# Editing a nanobody against ribosomal protein uL18

The target is bacterial large ribosomal subunit protein uL18.

Target sequence: MITKVAKKERTRKRHQRMRNKVVGTKERPRLSVYKSNKHIYAQLIDDTDSKTLVFCSTLQPALKKEIKTTWTKDAAKKIGEIVAQDALKKGYKKVVFDRGGNKYHGKILAFADGARSAGLEF

Starting nanobody, numbered sequentially along the chain: EVKLVESGGGLVQPGGSLRLSCAASGFSSIFLMMGWYRQTPGKQRDLVADIIPDGVTNYGDSVKGRFTISRDNTKNTVYLQMNSLKPEDTAVYYCAARVDINTDGRYWGQGTQVTVSS

Modelled complex:
Amino acid sequence: MITKVAKKERTRKRHQRMRNKVVGTKERPRLSVYKSNKHIYAQLIDDTDSKTLVFCSTLQPALKKEIKTTWTKDAAKKIGEIVAQDALKKGYKKVVFDRGGNKYHGKILAFADGARSAGLEF
Amino acid sequence: EVKLVESGGGLVQPGGSLRLSCAASGFSSIFLMMGWYRQTPGKQRDLVADIIPDGVTNYGDSVKGRFTISRDNTKNTVYLQMNSLKPEDTAVYYCAARVDINTDGRYWGQGTQVTVSS
Repeated sequence: MITKVAKKERTRKRHQRMRNKVVGTKERPRLSVYKSNKHIYAQLIDDTDSKTLVFCSTLQPALKKEIKTTWTKDAAKKIGEIVAQDALKKGYKKVVFDRGGNKYHGKILAFADGARSAGLEF
Repeated sequence: EVKLVESGGGLVQPGGSLRLSCAASGFSSIFLMMGWYRQTPGKQRDLVADIIPDGVTNYGDSVKGRFTISRDNTKNTVYLQMNSLKPEDTAVYYCAARVDINTDGRYWGQGTQVTVSS
């Protein structure tokens, strides 16, 4: 059940709500991952200010030498490593992982392994 | 503070064209999803089109082939080229942007009126 209050893109009542909604703060930001058919996008987000603290994606030209095929498990792992390295440089170590409805296996698992291996805690 | 400012709406004859623009400010990175919705009185906001940074698009069925969405990632700006406009395209068009896809949080513009009438 997703509805209730008049607003269609809404979120107000309680009925069908994903109690699993993940919220990042400045102290423990949300590590979000999204995969399209050809690219992987990772962000570290402070939801209290609606700010992206770190962004990394296979779309970025700077990663072409390291990531030749952008939709593989290896690419996902590399993106996880890079976003984590950038997060640590900015002082973020403890995060809350948001897999965005994706199953925790395959590329998402590889992404998480990369981020943990680089030092993020979640 | 994030703000979305639409432009390009107006009155146009059937068969005509309009180009909408929406510029986002107050955000220092990239919105993962930007798009356009439209609403007529008494109805829900309907998806017109959306787009992610690598150019993958999604269109509402009634506008496929006539409308084209695009974005400039360096300016956080999204555009909607509307061709072959019909009276049923008359609506308030709202720009929308999301930091990521995993949350319900969406930023909305105030809307721009598009009227297709002779």

All structures, and the effects of all edits, are inferred from computer predictions rather than measured.

## 1. Candidate S29Q, L32V, Y107F

In the starting binder, the first template, S29 rests against target T52, L32 against target Y34 and Y41, and Y107 hydrogen-bonds to target S50. In this candidate, the binder's predicted hold is weaker. No reliable pose emerges, but valine may fall short of the tyrosines, and phenylalanine lacks the hydroxyl for a hydrogen bond.

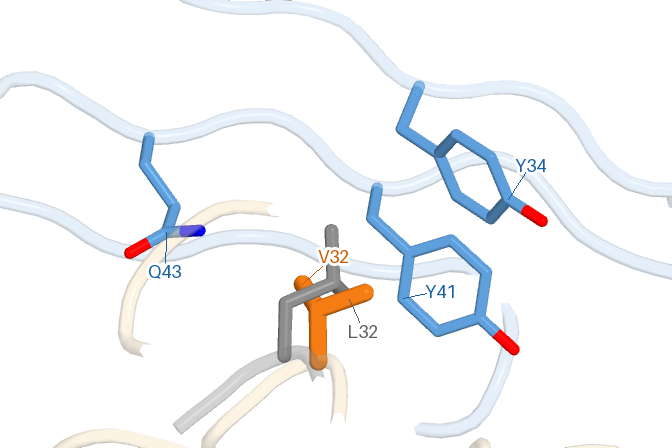
L32V by target Y34, Y41 and Q43, with the old side chain gray, the new orange and target residues blue. Throughout, dashed lines are the polar contacts of just the one model drawn; a bond that most other predictions lack is treated as absent in the text.

## 2. Candidate S29N, D100K, N102D

Binder S29 touches target T52. In CDR3, D100 forms a salt bridge with target R30, and N102 hydrogen-bonds to target S32 and D98. The computed verdict is reduced binding. The pose is uncertain, but repulsion is plausible: lysine would face target R30, and aspartate target D98.

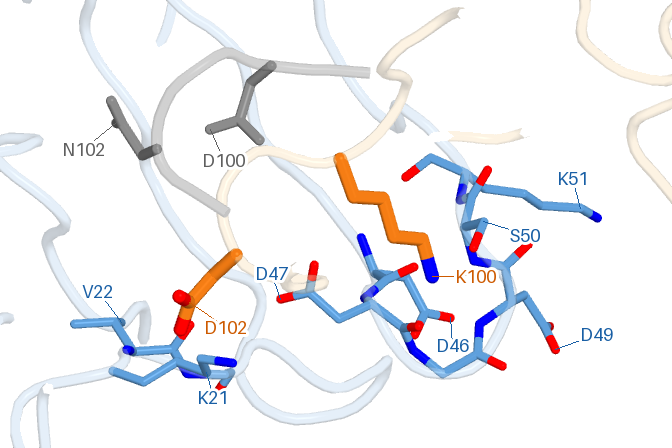
N102D and D100K laid onto the template's pose, with target K21, D47 and D49.

## 3. Candidate N102H, T103S, G105R

Binder N102 bonds to target S32 and D98, T103 grazes target R30, and G105 has no steady partner. The candidate shows better predicted binding and becomes the template.

The pose shifts. H102 keeps only a contact with target G100, S103 brushes target R30 and D47, and R105 lies against target S50. Arginine's reach may offset the lost hydrogen bonds, although the three effects cannot be separated.

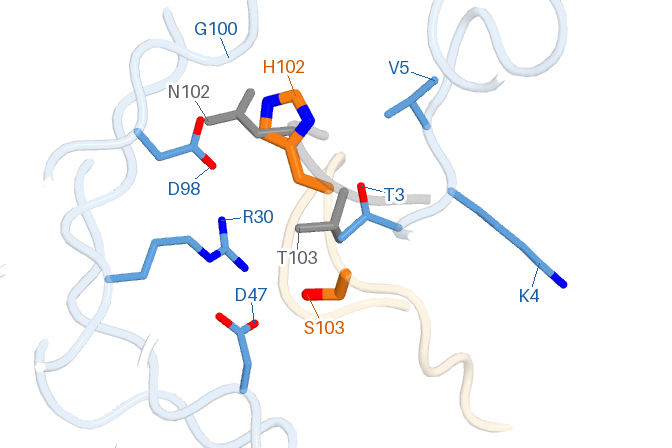
N102H and T103S with target R30, D47, D98 and G100.

## 4. Candidate N58E, R98D

Neither N58 in the binder's CDR2 nor R98 in its CDR3 touches the target steadily. The predicted effect on binding is unfavorable. No dependable pose results, and the contacts do not explain the loss.

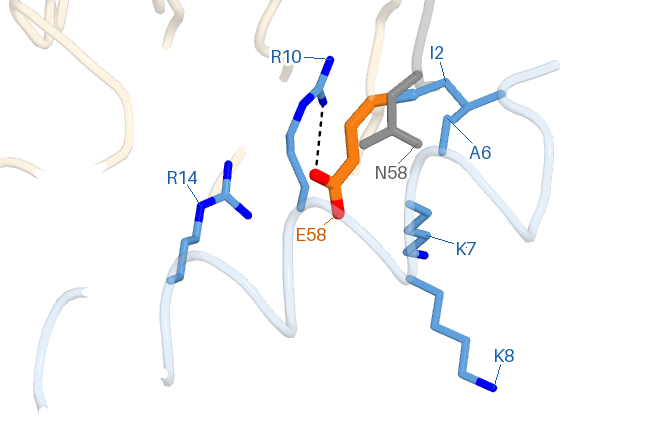
N58E with target K7, K8, R10 and R14.

## 5. Candidate S28G, D104E

Binder S28, in CDR1, has no stable contact, while D104 forms a salt bridge with target K21. With these edits installed, the nanobody is predicted to be a superior binder, and both are carried forward.

In a shifted pose, E104 only skims target K21, but G28 pairs its backbone with that of target T52. Binder I30 and Y107 gain hydrogen bonds to target T52 and the D49 backbone, respectively, and binder V99 meets target K51. Glycine's flexibility may let CDR1 settle along this strand.

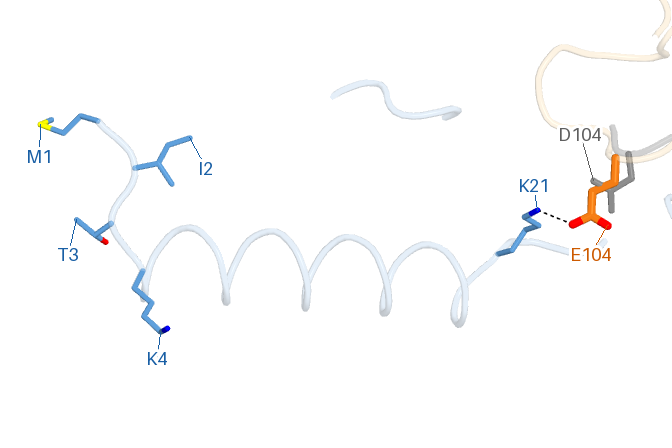
D104E with target K4 and K21.

## 6. Candidate F27W, P53I

Binder F27 lies against target K51 and L53, and P53 against target Y41. Were the binder to take on these edits, the expected result would be a large loss of binding.

W27 retains only target K51, while I53 still meets target Y41. Binder D54 loses target H39, and V99 loses target K51, suggesting that added bulk unseats other parts of the interface.

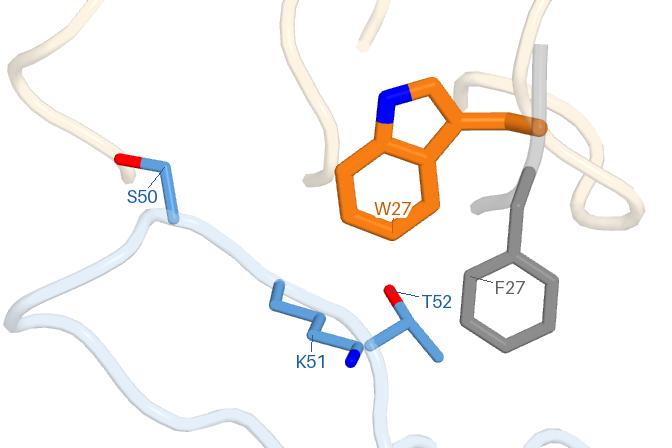
F27W by target S50, K51 and T52, with the template laid onto the new pose.

## 7. Candidate D54A, I101W

Binder D54, in CDR2, hydrogen-bonds to target S36 and Y41 and touches H39 and L59. Binder I101 rests on target Y34. In this candidate, the modelled hold is far weaker, and the pose is unresolved. Alanine cannot make side-chain hydrogen bonds, and tryptophan may crowd Y34.

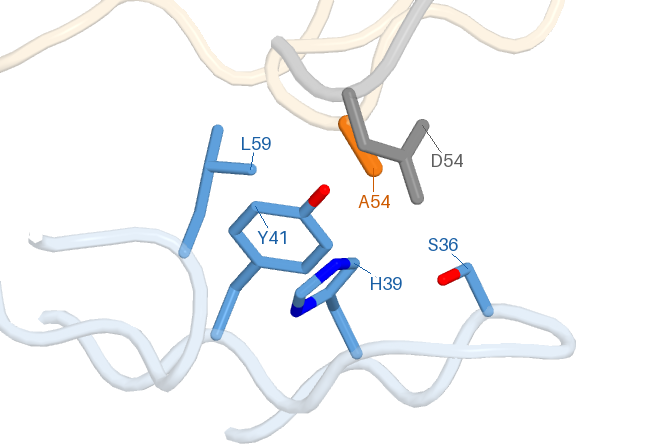
D54A laid onto the template's pose, with target S36, H39, Y41 and L59.

## 8. Candidate F27W, D100S, S103R

Binder F27 contacts target K51 and L53, while D100 and S103 both bond to target R30. The predicted verdict is sharply reduced binding, with no trustworthy pose. Removing an acid and adding an arginine beside R30 probably turns attraction into repulsion.

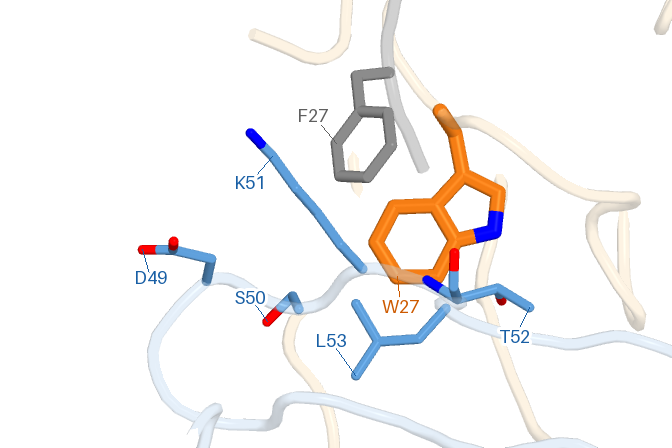
F27W laid onto the template's pose, with target K51, T52 and L53.

## 9. Candidate L32F, P53N

Binder L32 and P53 both meet target Y41, and L32 also reaches target Y34. The candidate shows much poorer predicted binding and cannot be placed reliably. Phenylalanine may be too large for this spot, and losing proline may loosen CDR2.

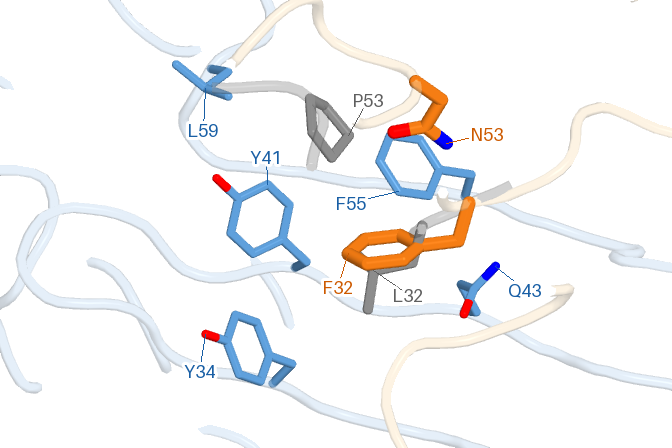
L32F and P53N with target Y34, Y41 and F55.

## 10. Candidate D54V, H102Y

Binder D54 bonds to target S36 and Y41, and H102 sits against target G100. The computed effect on binding is strongly unfavorable. No clear pose remains, though valine's inability to replace the carboxylate's hydrogen bonds is a likely contributor.

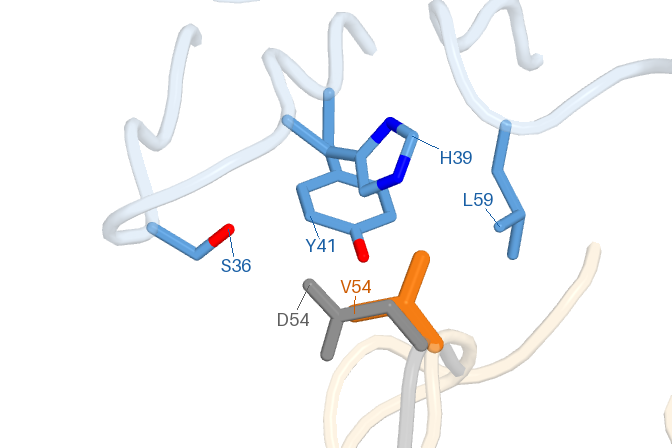
D54V laid onto the template's pose, with target S36, H39 and Y41.

## 11. Candidate G28D, D54N

Binder G28 pairs with the backbone of target T52, and D54 bonds to target S36 and Y41. With these edits installed, the nanobody is expected to be a far inferior binder. Its placement is uncertain. Asparagine keeps aspartate's size, so the cost may lie in lost charge at position 54, lost flexibility at 28, or both.

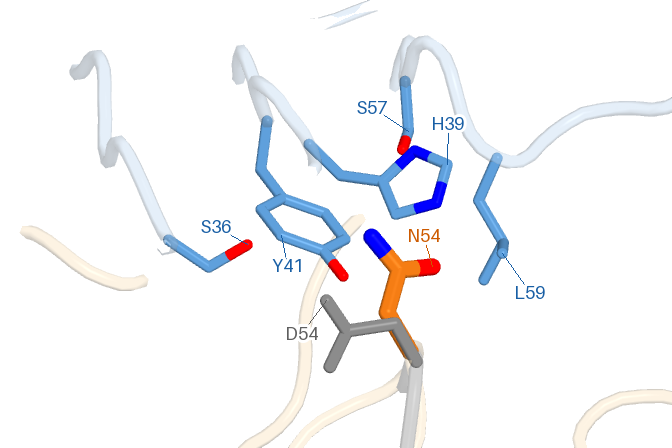
D54N laid onto the template's pose, with target S36, H39 and Y41.

## 12. Candidate I101M, H102N

Binder I101 touches target Y34, and H102 target G100. Taking on these edits brings a predicted improvement in binding, and the candidate becomes the template.

M101 stays on Y34. The restored N102 hydrogen-bonds to target S32 and the backbones of target V33 and D98. Binder F27 and D100 gain contacts, while I30 and V99 lose some. A small amide seems to suit this polar site, though flexible methionine may also contribute.

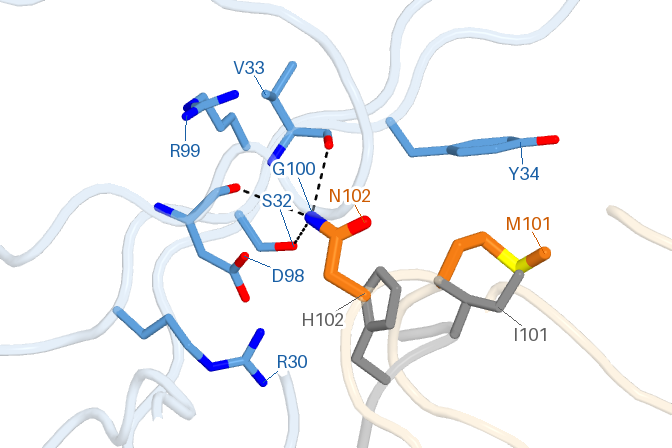
H102N and I101M with target S32, V33, Y34 and D98.

## 13. Candidate I52F, N102Y

Binder I52 grazes target Y34 and S36, while N102 bonds to target S32, V33 and D98. In this candidate, the predicted hold is much weaker, and no pose is well defined. Either ring could crowd the interface, and tyrosine is unlikely to reproduce the amide's bonds.

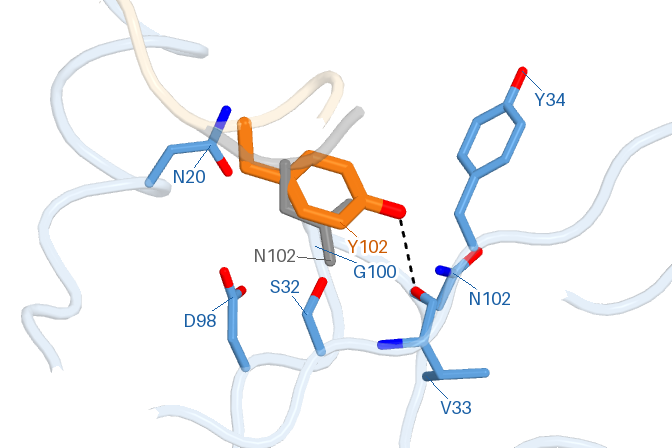
Binder N102Y with target S32, V33, Y34 and D98.

## 14. Candidate S29T, L32F, D100N

Binder S29 touches target T52, L32 sits among target Y34, Y41 and F55, and D100 pairs with target R30. The computed verdict is greatly reduced binding, without a settled pose. Neutral asparagine cannot form the salt bridge, and phenylalanine may overfill the aromatic patch.

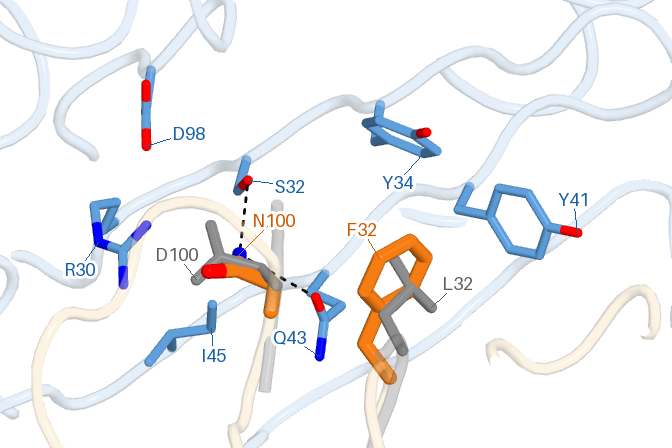
D100N and L32F with target R30, S32, Y34 and Y41.

## 15. Candidate I52V, D54W

Binder I52 skims target Y34 and S36, while D54 now bonds to target S36 and touches H39. The candidate shows poorer predicted binding.

The binder moves, with W54 lying across target F55, L59, Q60 and P61, and V52 brushing target Y41 and L59. CDR1 gains hydrogen bonds, but binder F27 loses packing against target K51 and T52, and P53 leaves target Y41. The new contacts apparently fail to repay those lost.

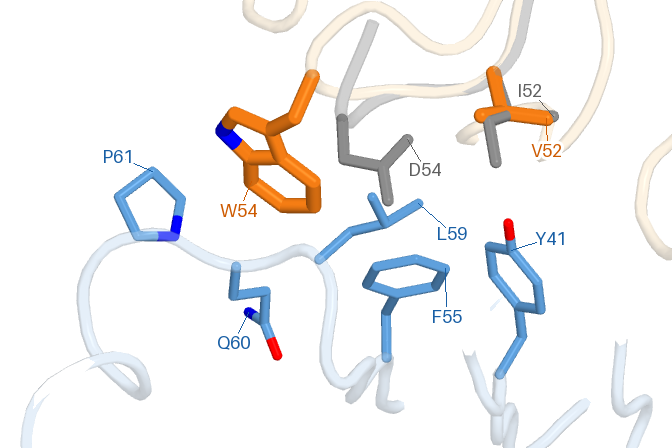
D54W and I52V by target Y41, F55, L59, Q60 and P61, with the template laid onto the new pose.

## 16. Candidate D54L, D100Y

Binder D54 bonds to target S36, and D100 to target R30 and S32. The predicted effect on binding is highly unfavorable. No credible pose appears, probably because larger, uncharged side chains replace both acidic anchors.

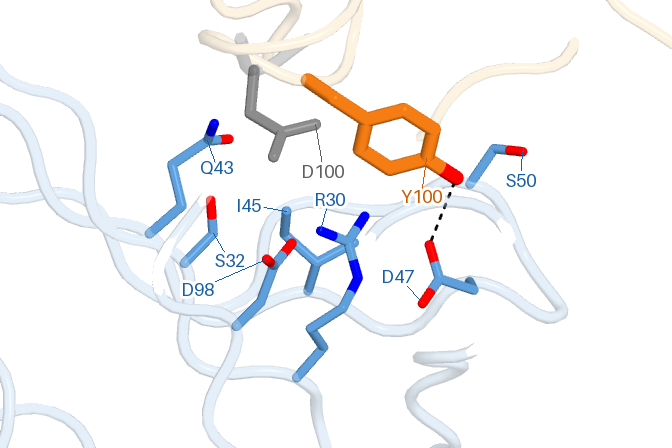
D100Y with target R30, S32, I45 and D98.

## 17. Candidate I52L, N102Y

Binder I52 lightly contacts target Y34 and S36, and N102 bonds to target S32, V33 and D98. With these edits installed, the nanobody is predicted to be a markedly inferior binder.

The pose shifts, and L52 rests on target Y34. Y102 spreads over target S32 to Y34 and D98 to G100, but keeps only the hydrogen bond to V33. Broader packing seems a poor substitute for well-matched polar bonds.

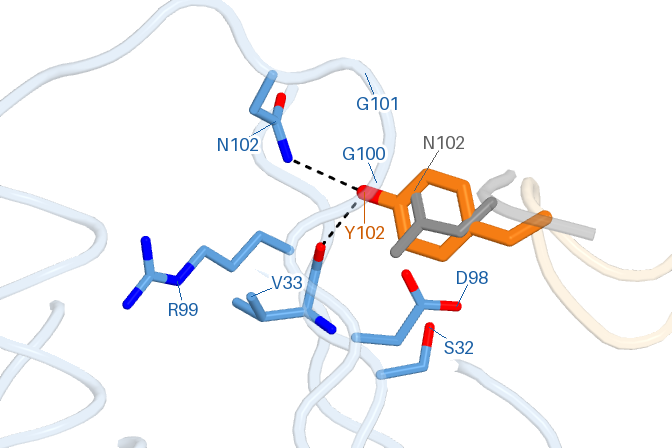
Binder N102Y with target S32, V33, D98, R99 and G100.

## 18. Candidate M101T, E104L

Binder M101 lies on target Y34, and E104 has no steady partner. Were the binder to adopt these edits, the expected result would be a loss of binding.

In an altered pose, T101 keeps Y34 and bonds to target H15, while L104 meets target R19. Binder N102 gains a bond to target D98 but loses those to target S32 and V33, so the new contacts may pull CDR3 from a better position.

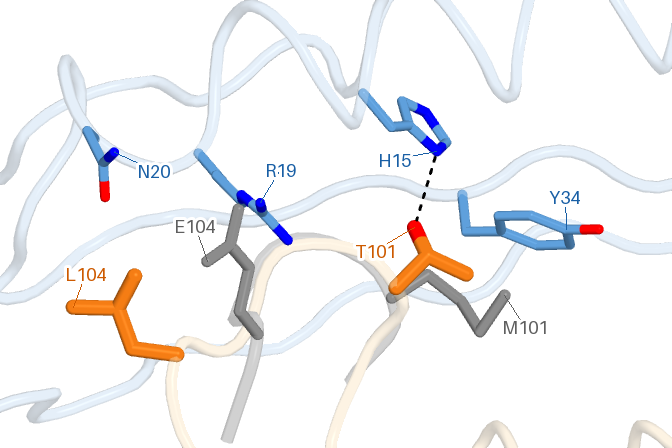
E104L and M101T by target H15, R19 and Y34, with the template laid onto the new pose.

## 19. Candidate L32F, D54E, D100S

Binder L32 contacts target Y34, Y41 and F55, D54 bonds to target S36, and D100 pairs with target R30. In this candidate, the predicted hold is far weaker, and the pose is undetermined. Serine forfeits the salt bridge, while glutamate may be too long and phenylalanine too bulky.

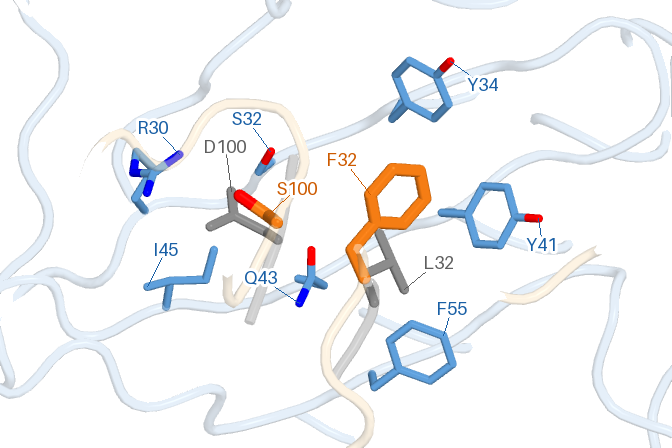
D100S and L32F with target R30, S32, Y34, Y41 and F55.

## The resulting design and what the target favors

The best design is candidate 12, which carries S28G, I101M, T103S, D104E and G105R. It is predicted to bind far better than the starting nanobody, with moderate confidence in the modelled interface.

Final sequence: EVKLVESGGGLVQPGGSLRLSCAASGFGSIFLMMGWYRQTPGKQRDLVADIIPDGVTNYGDSVKGRFTISRDNTKNTVYLQMNSLKPEDTAVYYCAARVDMNSERRYWGQGTQVTVSS

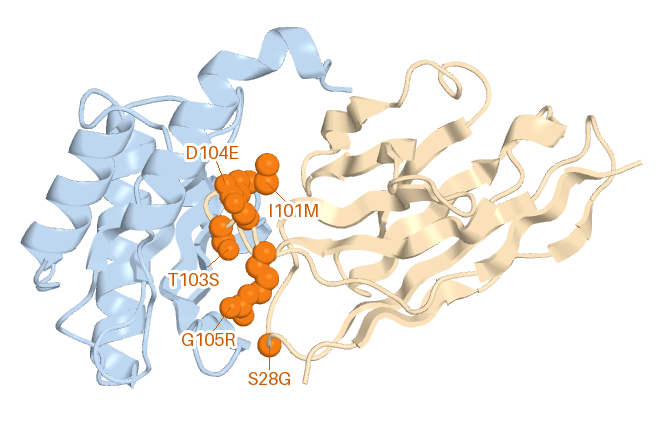
The final complex, with the target pale blue, the binder pale orange and side chains that differ from the start as orange spheres.

Because edits always come in groups, each positional preference is an inference. The predictions favor three short polar side chains on the binder: D100 for target R30 and S32, D54 for target S36 and H39, and N102 for target S32 and the backbones of V33 and D98. Every candidate that replaces either aspartate fares worse, even with asparagine at either site or glutamate at 54. Position 102 tolerates histidine, whereas tyrosine and aspartate accompany predicted losses.

Around these, the predictions favor moderately sized nonpolar side chains, with binder I30, L32, P53 and M101 covering target Y34, Y41 and F55. Binder F27 and S29 follow the target strand from S50 to T52, perhaps helped by glycine at 28, and V99 adds a backbone hydrogen bond to target Q43. The predictions argue against removing either acidic anchor, placing positive charge beside target R30, or introducing larger aromatic side chains at binder positions 27, 32, 52, 101 and 102.